Mutating an antibody Fv against 8-oxo-dGTP diphosphatase

The target is 8-oxo-dGTP diphosphatase from Bacillaceae, possibly one domain of it: MKGEAPVELWDIHDQKRRKTGQTVERGRPMAAGEYHIVVHVWIKNSRGEVFVTKRAPEKHFGGYWEGTGGSVTAGEDSYTGALREVKEEIGIDLQDASGSLEKSVCRAEFQDFMDVWVFQHDFKEEAVVLQQGEVREGRWVTRQELEAMVGENRLVPTLSYVQELF

The starting Fv, with sequential numbering along each chain (H: heavy, L: light, target residues unprefixed): VH: EVQLQESGPSLVKPSQTLSLTCSVTGDSIKNQHWSWIRKFPGNKLEYMGYINYDDETYYHPSLKSRISITRDTSKNQYYLQLNSVTTEDTATYYCARGSLEYWGQGTSVTVSS VL: DIVLTQSPATLSVTPGDSVSLSCRASQSVGAYLHWYQQKSHESPRLLIKYASQSVSGIPSRFSGSGSGTDFTLSINSVETEDFGMYFCQQDKNMPQTFGGGTKLEIK

This is the structural model for those sequences.
Amino acid sequence: MKGEAPVELWDIHDQKRRKTGQTVERGRPMAAGEYHIVVHVWIKNSRGEVFVTKRAPEKHFGGYWEGTGGSVTAGEDSYTGALREVKEEIGIDLQDASGSLEKSVCRAEFQDFMDVWVFQHDFKEEAVVLQQGEVREGRWVTRQELEAMVGENRLVPTLSYVQELF
Amino acid sequence: EVQLQESGPSLVKPSQTLSLTCSVTGDSIKNQHWSWIRKFPGNKLEYMGYINYDDETYYHPSLKSRISITRDTSKNQYYLQLNSVTTEDTATYYCARGSLEYWGQGTSVTVSS
Amino acid sequence: DIVLTQSPATLSVTPGDSVSLSCRASQSVGAYLHWYQQKSHESPRLLIKYASQSVSGIPSRFSGSGSGTDFTLSINSVETEDFGMYFCQQDKNMPQTFGGGTKLEIK
């Protein structure tokens, strides 16, 4: 029986996105030329709406809106990480949903590869279970509402790609 | 074009409430996040908190029992209240927008008997 | 709270010199490190965002580098208008925090 809660580990990748076989604990600095994978996950429904979440005020970029996402942990791939983050943050299971990787970018300043996933999935807001302390609110927004949120600087500032995506 | 201007008293007595106003021109406070920051003597900066477009607030944990940030969208102003001040609250107070890319000019506040 | 330690506290230079200012974080902030200039009787002015990204209207002699815990602001060929205080700021974790500053002064 393990006595301590496990820490979150990330697989280290090189600049060509090859796993090195090493891991790093979340929050520890990585050496130059070492990268981890981050997923950004967007969900669209059959009405063309996009599901957005509002970050808890105590978090980094608290009160800003985003999709869902987070860091891919050691031993999982980007797709698996995307499904896990959505399940953790909003309680929605995307296992059977149609999804595609729309963008993958190496962000040297952040030492990561950012994968942008878009899933097609219908669900009612009542099915959402928000992760306490992480997500304050989640809702469907129309394309027009999303564009307004961009113009009003309501989205997390690092989501500049959103205008290219939708 | 975006401008923020702090106003309020320059002298406040210990145990009183410090009240400051930030007047915003060139943008609407119905949008974005609006912050208060203070700079102590000796150049130490402290982030105090924000109010956002949905009237949600964040407060620095050390100030949470005595700070209040509010806004009046009809006047395009937002406000700082800091209760029960001591001489340790003597600082220059700044208002700032968003990811702190725009700052006001600052207003000096001395807490002294 | 994440502590940002800036060094040196004071840097005396002649216009035309090139300088580097250091900011070290007590834990990783990734690229969420920003640089500000504050001249006497003025408000802080954003110089560099996200460790190394340029800001519109800021002279190209200002550049930033680093990631994680170690960051540098470089000023290539200091001009007389550059003298003043320089602060680093992180917004990776709340509360956001600032470094203690580096004073750039004329020799």
């Amino acid at each position: 029986m393990k006595g301590e809660a496990p820490v979150e580990l990330w697989d280290i990748h090189d600049q060509k996105r090859r796993k090195t076989g090493q891991t790093v604990e979340r929050g520890r600095p990585m050496a130059a030329g070492e990268y981890h994978i981050v997923v950004h996950v967007w969900i669209k429904n059959s009405r063309g709406e996009v599901f957005v979440t509002k970050r808890a005020p105590e978090k980094h970029f608290g009160g800003y809106w985003e999709g869902t996402g987070g860091s891919v942990t050691a031993g999982e791939d980007s797709y698996t990480g995307a499904l896990r983050e959505v399940k953790e943050e909003i309680g929605i299971d995307l296992q059977d949903a149609s999804g595609s990787l729309e963008k993958s970018v190496c962000r040297a300043e952040f030492q990561d590869f950012m994968d942008v996933w878009v899933f097609q999935h219908d669900f009612k807001e009542e099915a959402v279970v928000l992760q306490q302390g992480e997500v304050r609110e989640g809702r469907w927004v129309t394309r027009q509402e999303l564009e307004a949120m961009v113009g009003e600087n309501r989205l997390v500032p690092t989501l500049s790609y959103v205008q290219e995506l939708f | 074009e975006v401008q923020l201007q702090e106003s309020g008293p320059s002298l406040v007595k210990p145990s009183q409430t410090l009240s400051l106003t930030c007047s915003v021109t060139g943008d609407s406070i119905k949008n974005q996040h609006w912050s208060w920051i203070r700079k102590f003597p000796g150049n130490k900066l402290e982030y105090m908190g924000y109010i956002n477009y949905d009237d949600e607030t964040y407060y620095h944990p050390s100030l949470k029992s005595r700070i209040s940030i509010t806004r009046d969208t009809s006047k395009n102003q937002y406000y700082l209240q800091l209760n029960s001040v001591t001489t340790e609250d003597t600082a220059t107070y700044y208002c700032a927008r968003g990811s702190l890319e725009y700052w006001g000019q600052g207003t000096s506040v001395t807490v002294s008997s | 709270d994440i502590v940002l330690t800036q060094s040196p506290a004071t840097l005396s230079v002649t216009p035309g010199d090139s300088v580097s200012l250091s900011c070290r974080a007590s834990q990783s902030v990734g690229a969420y490190l920003h640089w500000y200039q504050q001249k006497s009787h003025e408000s802080p002015r954003l110089l560099i965002k996200y460790a190394s990204q340029s800001v519109s209207g800021i002279p190209s002699r200002f550049s930033g580098s680093g990631s994680g815990t170690d960051f540098t602001l470089s000023i290539n060929s200091v001009e007389t208008e550059d003298f003043g205080m320089y602060f680093c700021q992180q917004d990776k974790n709340m509360p956001q925090t600032f470094g203690g500053g580096t004073k750039l002064e004329i020799k």

Every structure and binding outcome here is a computational prediction, and none comes from an experiment.

1. Does pairing L:Tyr32→Lys with L:Ser52→Asp sacrifice binding strength? Result: Yes, predicted strength falls steeply. L:Tyr32 lies against His60, Phe61 and Phe110, while L:Ser52 only grazes Glu109. The mutant cannot be placed reliably on the target. Taking a ring from that aromatic cluster is the likelier cause, though the mutations are not tested separately.

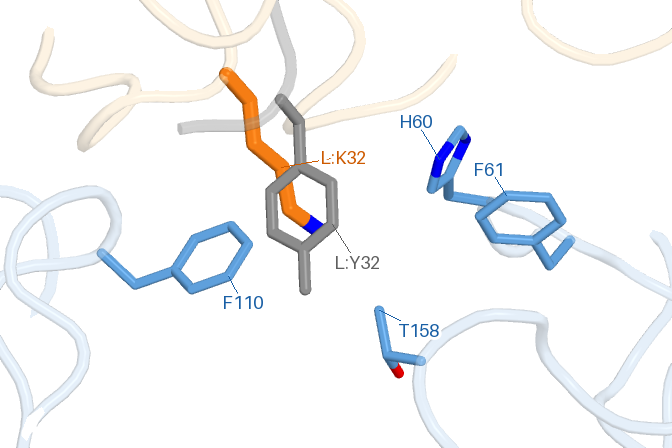
L:Tyr32→Lys near His60, Phe61 and Phe110, with the old side chain gray, the new one orange and target residues blue. The close-ups each come from a single predicted structure, whose polar contacts are dashed; a bond that most other predictions lack is treated as absent in the text.

2. Is L:Tyr50→Arg an improvement or a regression over the baseline, still the starting design? Result: A large regression in predicted binding. The tyrosine rests on Phe110 and Thr158, and with arginine no dependable binding mode emerges. A flexible, charged side chain probably cannot replace a flat ring on this largely nonpolar surface.

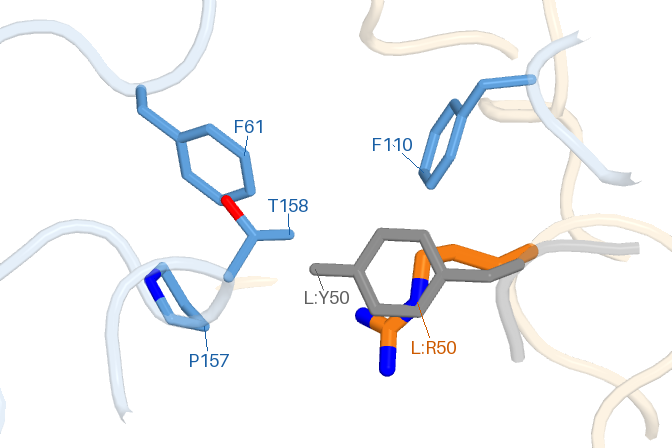
L:Tyr50→Arg beside Phe61, Phe110, Pro157 and Thr158.

3. With H:Asn31→Asp and H:Asn52→Ala, does the Fv still hold the target as well? Result: No, it is predicted to hold less well. H:Asn31 sits against Glu152, and H:Asn52 brushes Lys54 and Gly63. The mutant's placement is uncertain. Aspartate may repel Glu152, but the alanine could also contribute.

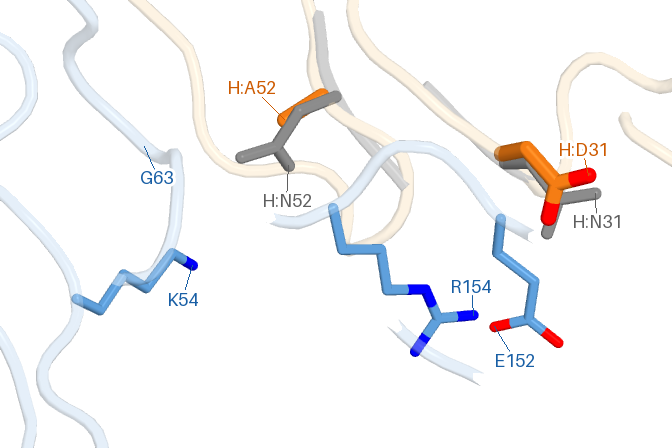
H:Asn31→Asp and H:Asn52→Ala with Lys54, Gly63, Glu152 and Arg154.

4. How do H:Tyr53→Ser and L:Tyr50→Met affect the thermodynamic favorability of binding? Result: Computed favorability goes down. H:Tyr53 hydrogen-bonds to Trp65 and the Gly63 backbone and leans on Arg154, while L:Tyr50 covers Phe110 and Thr158. The new contacts cannot be trusted, and losing either ring might explain the decline.

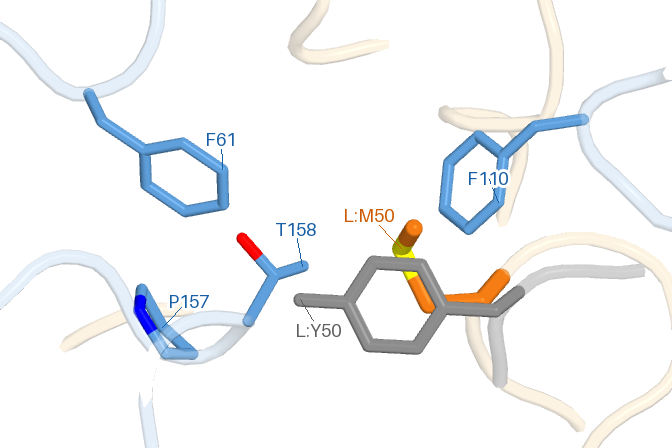
L:Tyr50→Met among Phe61, Phe110, Pro157 and Thr158.

5. True or false: relative to the baseline, H:Gln32→Gly with L:Asp91→Asn would favor binding? Result: True, predicted binding improves, and both mutations enter the baseline. H:Gln32 rests against Asn153, whereas glycine forms a backbone-to-backbone hydrogen bond with Glu152. L:Asn91 keeps the aspartate's backbone bond to His60. Removing the glutamine side chain may let the loop settle closer, though neither mutation can take sole credit.

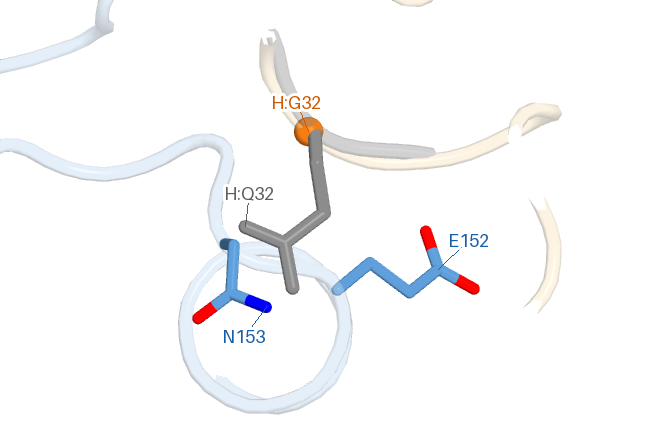
H:Gln32→Gly next to Glu152 and Asn153.

6. Does H:Gly32→Tyr sacrifice binding strength? Result: Yes, modelled strength drops. Tyrosine meets Asn153, as glutamine does, but the backbone bond to Glu152 disappears, along with the baseline's hydrogen bond from H:Asn31 to Arg154. This single mutation supports the idea that bulk here keeps the loop from seating.

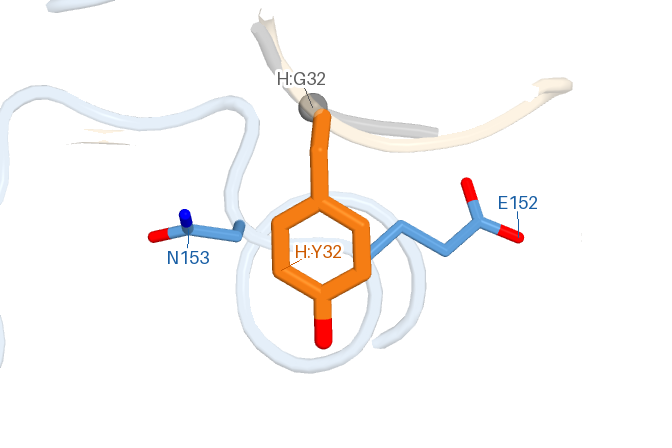
H:Gly32→Tyr alongside Glu152 and Asn153.

7. Is the mutant carrying H:Asn31→Arg and L:Lys92→Ser an improvement or a regression? Result: Neither; predicted binding is on par, and the baseline stays. Arginine still touches Glu152 but gives up the hydrogen bond to Arg154, so that bond may be dispensable. Serine retains the lysine's bond to His60, which runs through the binder's backbone.

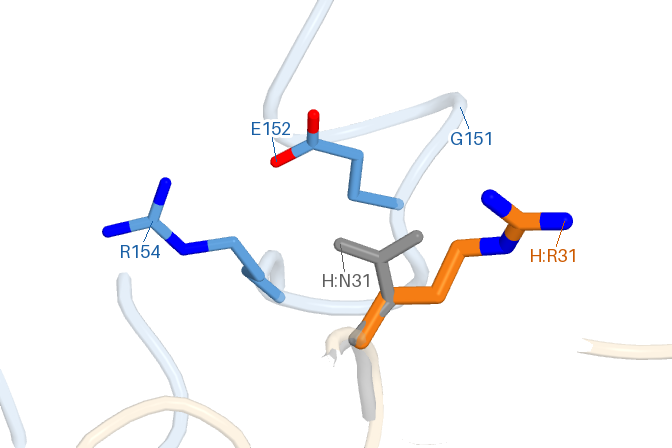
H:Asn31→Arg with Gly151, Glu152 and Arg154.

8. After H:Asn31→Tyr and H:His33→Asp, does the Fv hold on as well as before? Result: No, its predicted hold is far weaker. In the baseline, H:Asn31 engages Glu152 and Arg154, while H:His33 bonds to the Gly62 backbone and lies against Tyr64. No reliable complex emerges. Aspartate may suit that backbone and ring poorly, or the new tyrosine may crowd the loop.

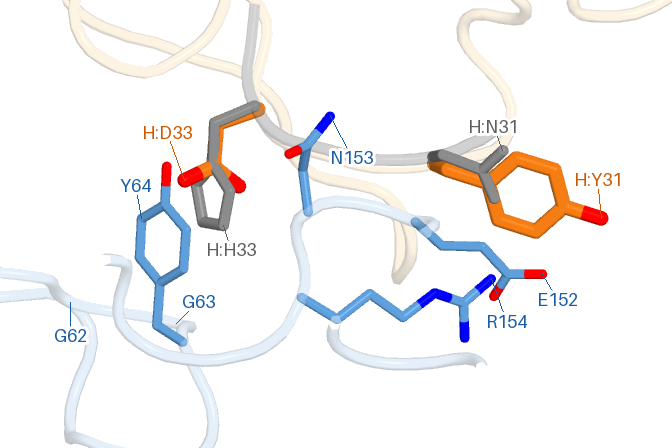
H:His33→Asp and H:Asn31→Tyr, overlaid on the baseline's pose, near Gly62, Tyr64, Glu152 and Arg154.

9. What do H:Gly32→Ala and L:Ser28→His do to the favorability of binding? Result: It is essentially unaffected in the prediction, and neither mutation is kept. Alanine preserves the backbone bond to Glu152, suggesting room for a methyl group. L:Ser28 touches Gly27 and bonds to it backbone to backbone, while histidine rests on Pro29 instead, perhaps an even exchange.

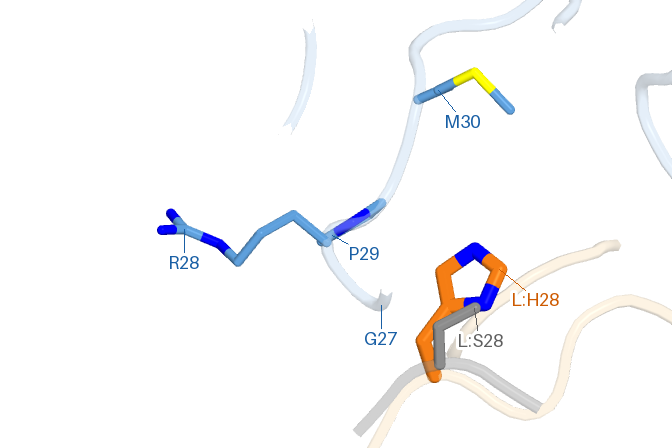
L:Ser28→His beside Gly27, Arg28, Pro29 and Met30.

10. True or false: H:Asn52→Leu with L:Ala31→Asn would favor binding? Result: False; the pair is predicted to disfavor it strongly. H:Asn52 scarcely reaches Gly63, whereas L:Ala31 tucks against Glu109 and Phe110 on a target helix. Asparagine may be too large there, but with the mutant's position unresolved, the leucine remains a suspect too.

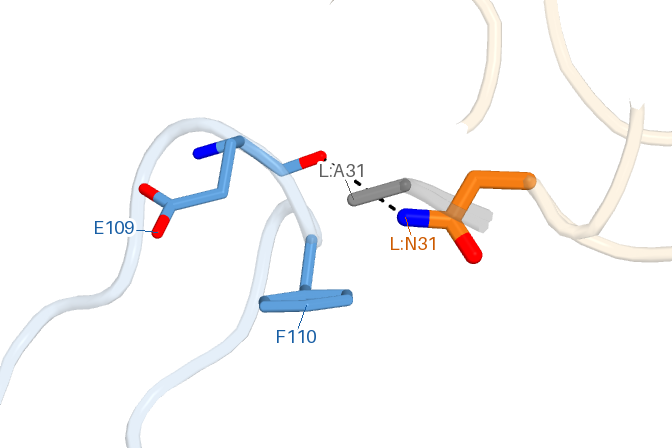
L:Ala31→Asn near Glu109 and Phe110.

11. Do L:Ala31→Leu and L:Met94→Ile sacrifice binding strength? Result: Yes, a great deal of predicted strength is lost. The alanine adjoins Glu109 and Phe110, and the methionine lies along Glu58. The mutant has no trustworthy placement. Polar and nonpolar replacements for L:Ala31 now both accompany steep losses, which points to limited space, although each comes with another mutation.

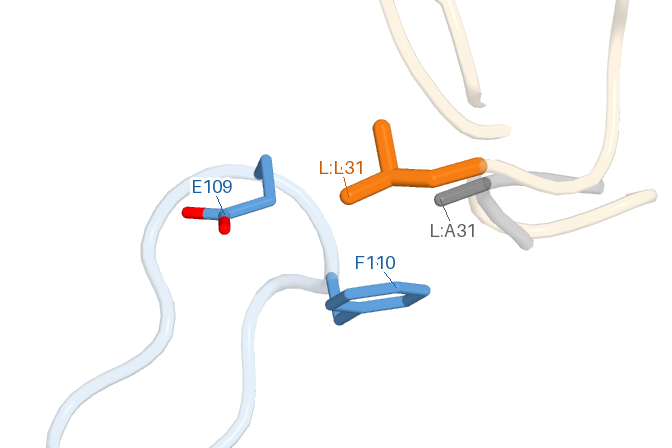
L:Ala31→Leu with Glu109 and Phe110.

12. Is H:Ser99→Leu with L:Gly30→Ser an improvement or a regression? Result: An improvement in computed binding, and both join the baseline. H:Ser99 only skims Phe61, Tyr64 and Pro157, but leucine settles against Phe61 and Pro157. L:Ser30, like the glycine, grazes Glu109, and adds faint contact with Phe110. Covering the hydrophobic patch is the more plausible source of the gain, though no mutant isolates it.

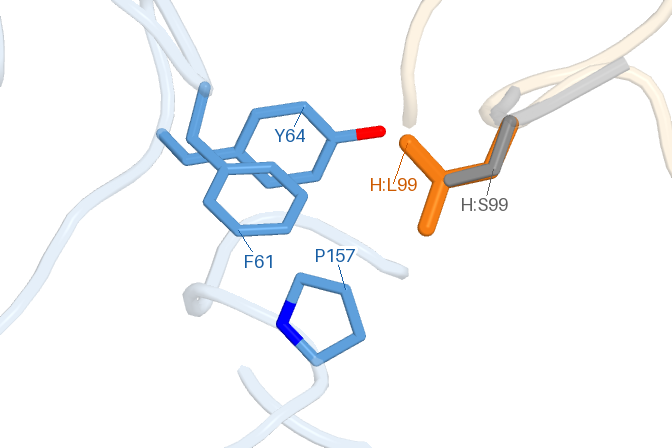
H:Ser99→Leu among Phe61, Tyr64 and Pro157.

13. With L:Asn91→Asp and L:Met94→Phe, does the Fv still grip the target as well? Result: No, it is expected to grip less well. The backbone bond to His60 and the contact with Glu58 both survive. Elsewhere, H:His33 loses touch with Gly63, L:Tyr50 gains Phe61, and H:Asp54 no longer sits close to the like-charged Glu137. These mixed shifts do not explain the loss.

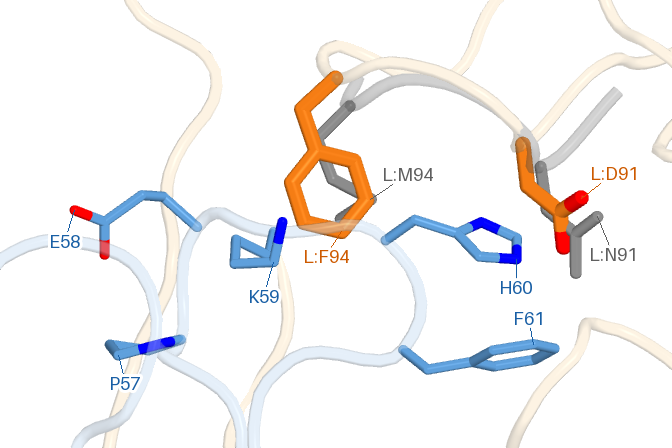
L:Met94→Phe and L:Asn91→Asp along the target loop from Pro57 to Phe61.

14. How does the favorability of binding respond to H:Gly32→Gln and L:Met94→Leu? Result: Predicted favorability goes down. Glutamine returns to Asn153, and the backbone bond to Glu152 and the H:Asn31 bond to Arg154 vanish, just as with tyrosine. Leucine keeps contact with Glu58 and adds Lys59. The repeated pattern implicates bulk at H:32 without clearing the leucine.

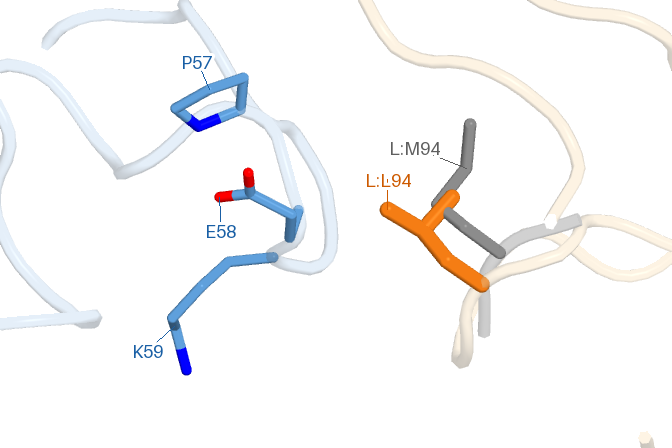
L:Met94→Leu beside Pro57, Glu58 and Lys59.

15. True or false: H:His33→Ile would favor binding? Result: False; it is predicted to disfavor binding. Isoleucine meets Gly63 and Tyr64 as histidine does, but H:Tyr53 loses its hydrogen bond to the Gly63 backbone. New contacts, of H:Glu56 with Pro57 and Arg136 and of L:Tyr50 with Phe61, apparently do not compensate. Histidine's flat, polar ring may help its neighbors align.

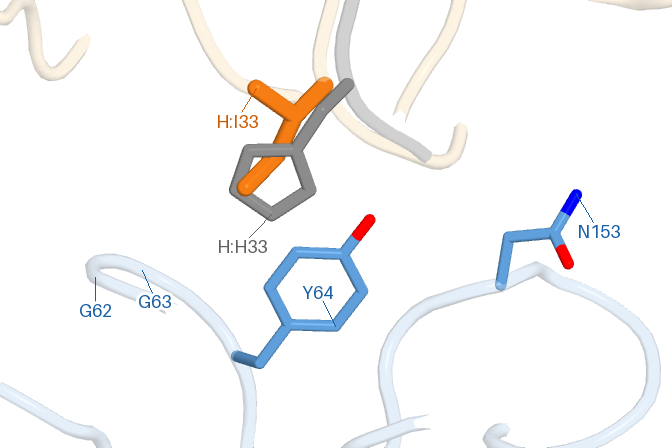
H:His33→Ile near Gly62, Gly63, Tyr64 and Asn153.

16. Does L:Lys92→Leu sacrifice binding strength? Result: No, predicted strength improves, and the mutation is kept. The lysine's backbone hydrogen bond to His60 gives way to leucine nestling against that residue. Nonpolar contact seems worth more here than the bond, consistent with the lack of gain in the earlier mutant carrying L:Ser92.

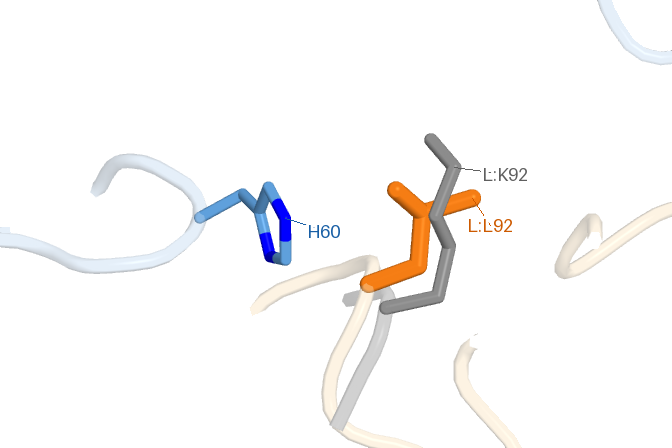
L:Lys92→Leu next to His60.

This last mutant is the best overall and is predicted to bind far better than the starting design, with a confidently modelled interface. It carries H:Gln32→Gly, H:Ser99→Leu, L:Gly30→Ser, L:Asp91→Asn and L:Lys92→Leu.

Its sequence: VH: EVQLQESGPSLVKPSQTLSLTCSVTGDSIKNGHWSWIRKFPGNKLEYMGYINYDDETYYHPSLKSRISITRDTSKNQYYLQLNSVTTEDTATYYCARGLLEYWGQGTSVTVSS VL: DIVLTQSPATLSVTPGDSVSLSCRASQSVSAYLHWYQQKSHESPRLLIKYASQSVSGIPSRFSGSGSGTDFTLSINSVETEDFGMYFCQQNLNMPQTFGGGTKLEIK

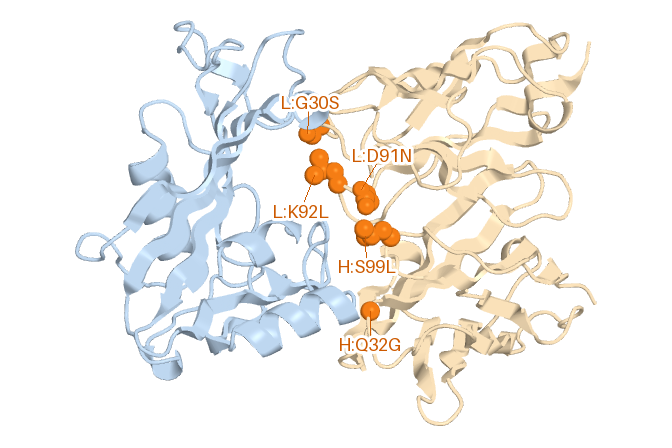
The whole final complex, with the target pale blue, the binder pale orange and side chains that differ from the start as orange spheres.

So what does this target want from a binder? The predictions favor aromatic and nonpolar cover for His60, Phe61, Tyr64, Phe110 and Pro157: tyrosines at L:32 and L:50, and leucines at L:92 and probably H:99. They favor small residues where the binder approaches the target's helices: glycine or alanine at H:32, allowing a backbone bond to Glu152, and probably alanine at L:31, against Glu109 and Phe110.

Around Gly62, Gly63 and Trp65, the favored design offers hydrogen-bonding rings at H:His33, H:Tyr50 and H:Tyr53. It also pairs H:Asp54 with Lys54, and H:Glu56 with Lys54 and Arg136, though neither these salt bridges nor H:Tyr50 is tested by mutation.

The clearest things to avoid are bulk at H:32, arginine at L:50 and isoleucine at H:33. Paired mutations also caution against enlarging L:Ala31, placing aspartate at H:31 or H:33, and replacing L:Tyr32, H:Asn52, H:Tyr53 or L:Met94, although those predicted losses cannot be assigned to a single residue.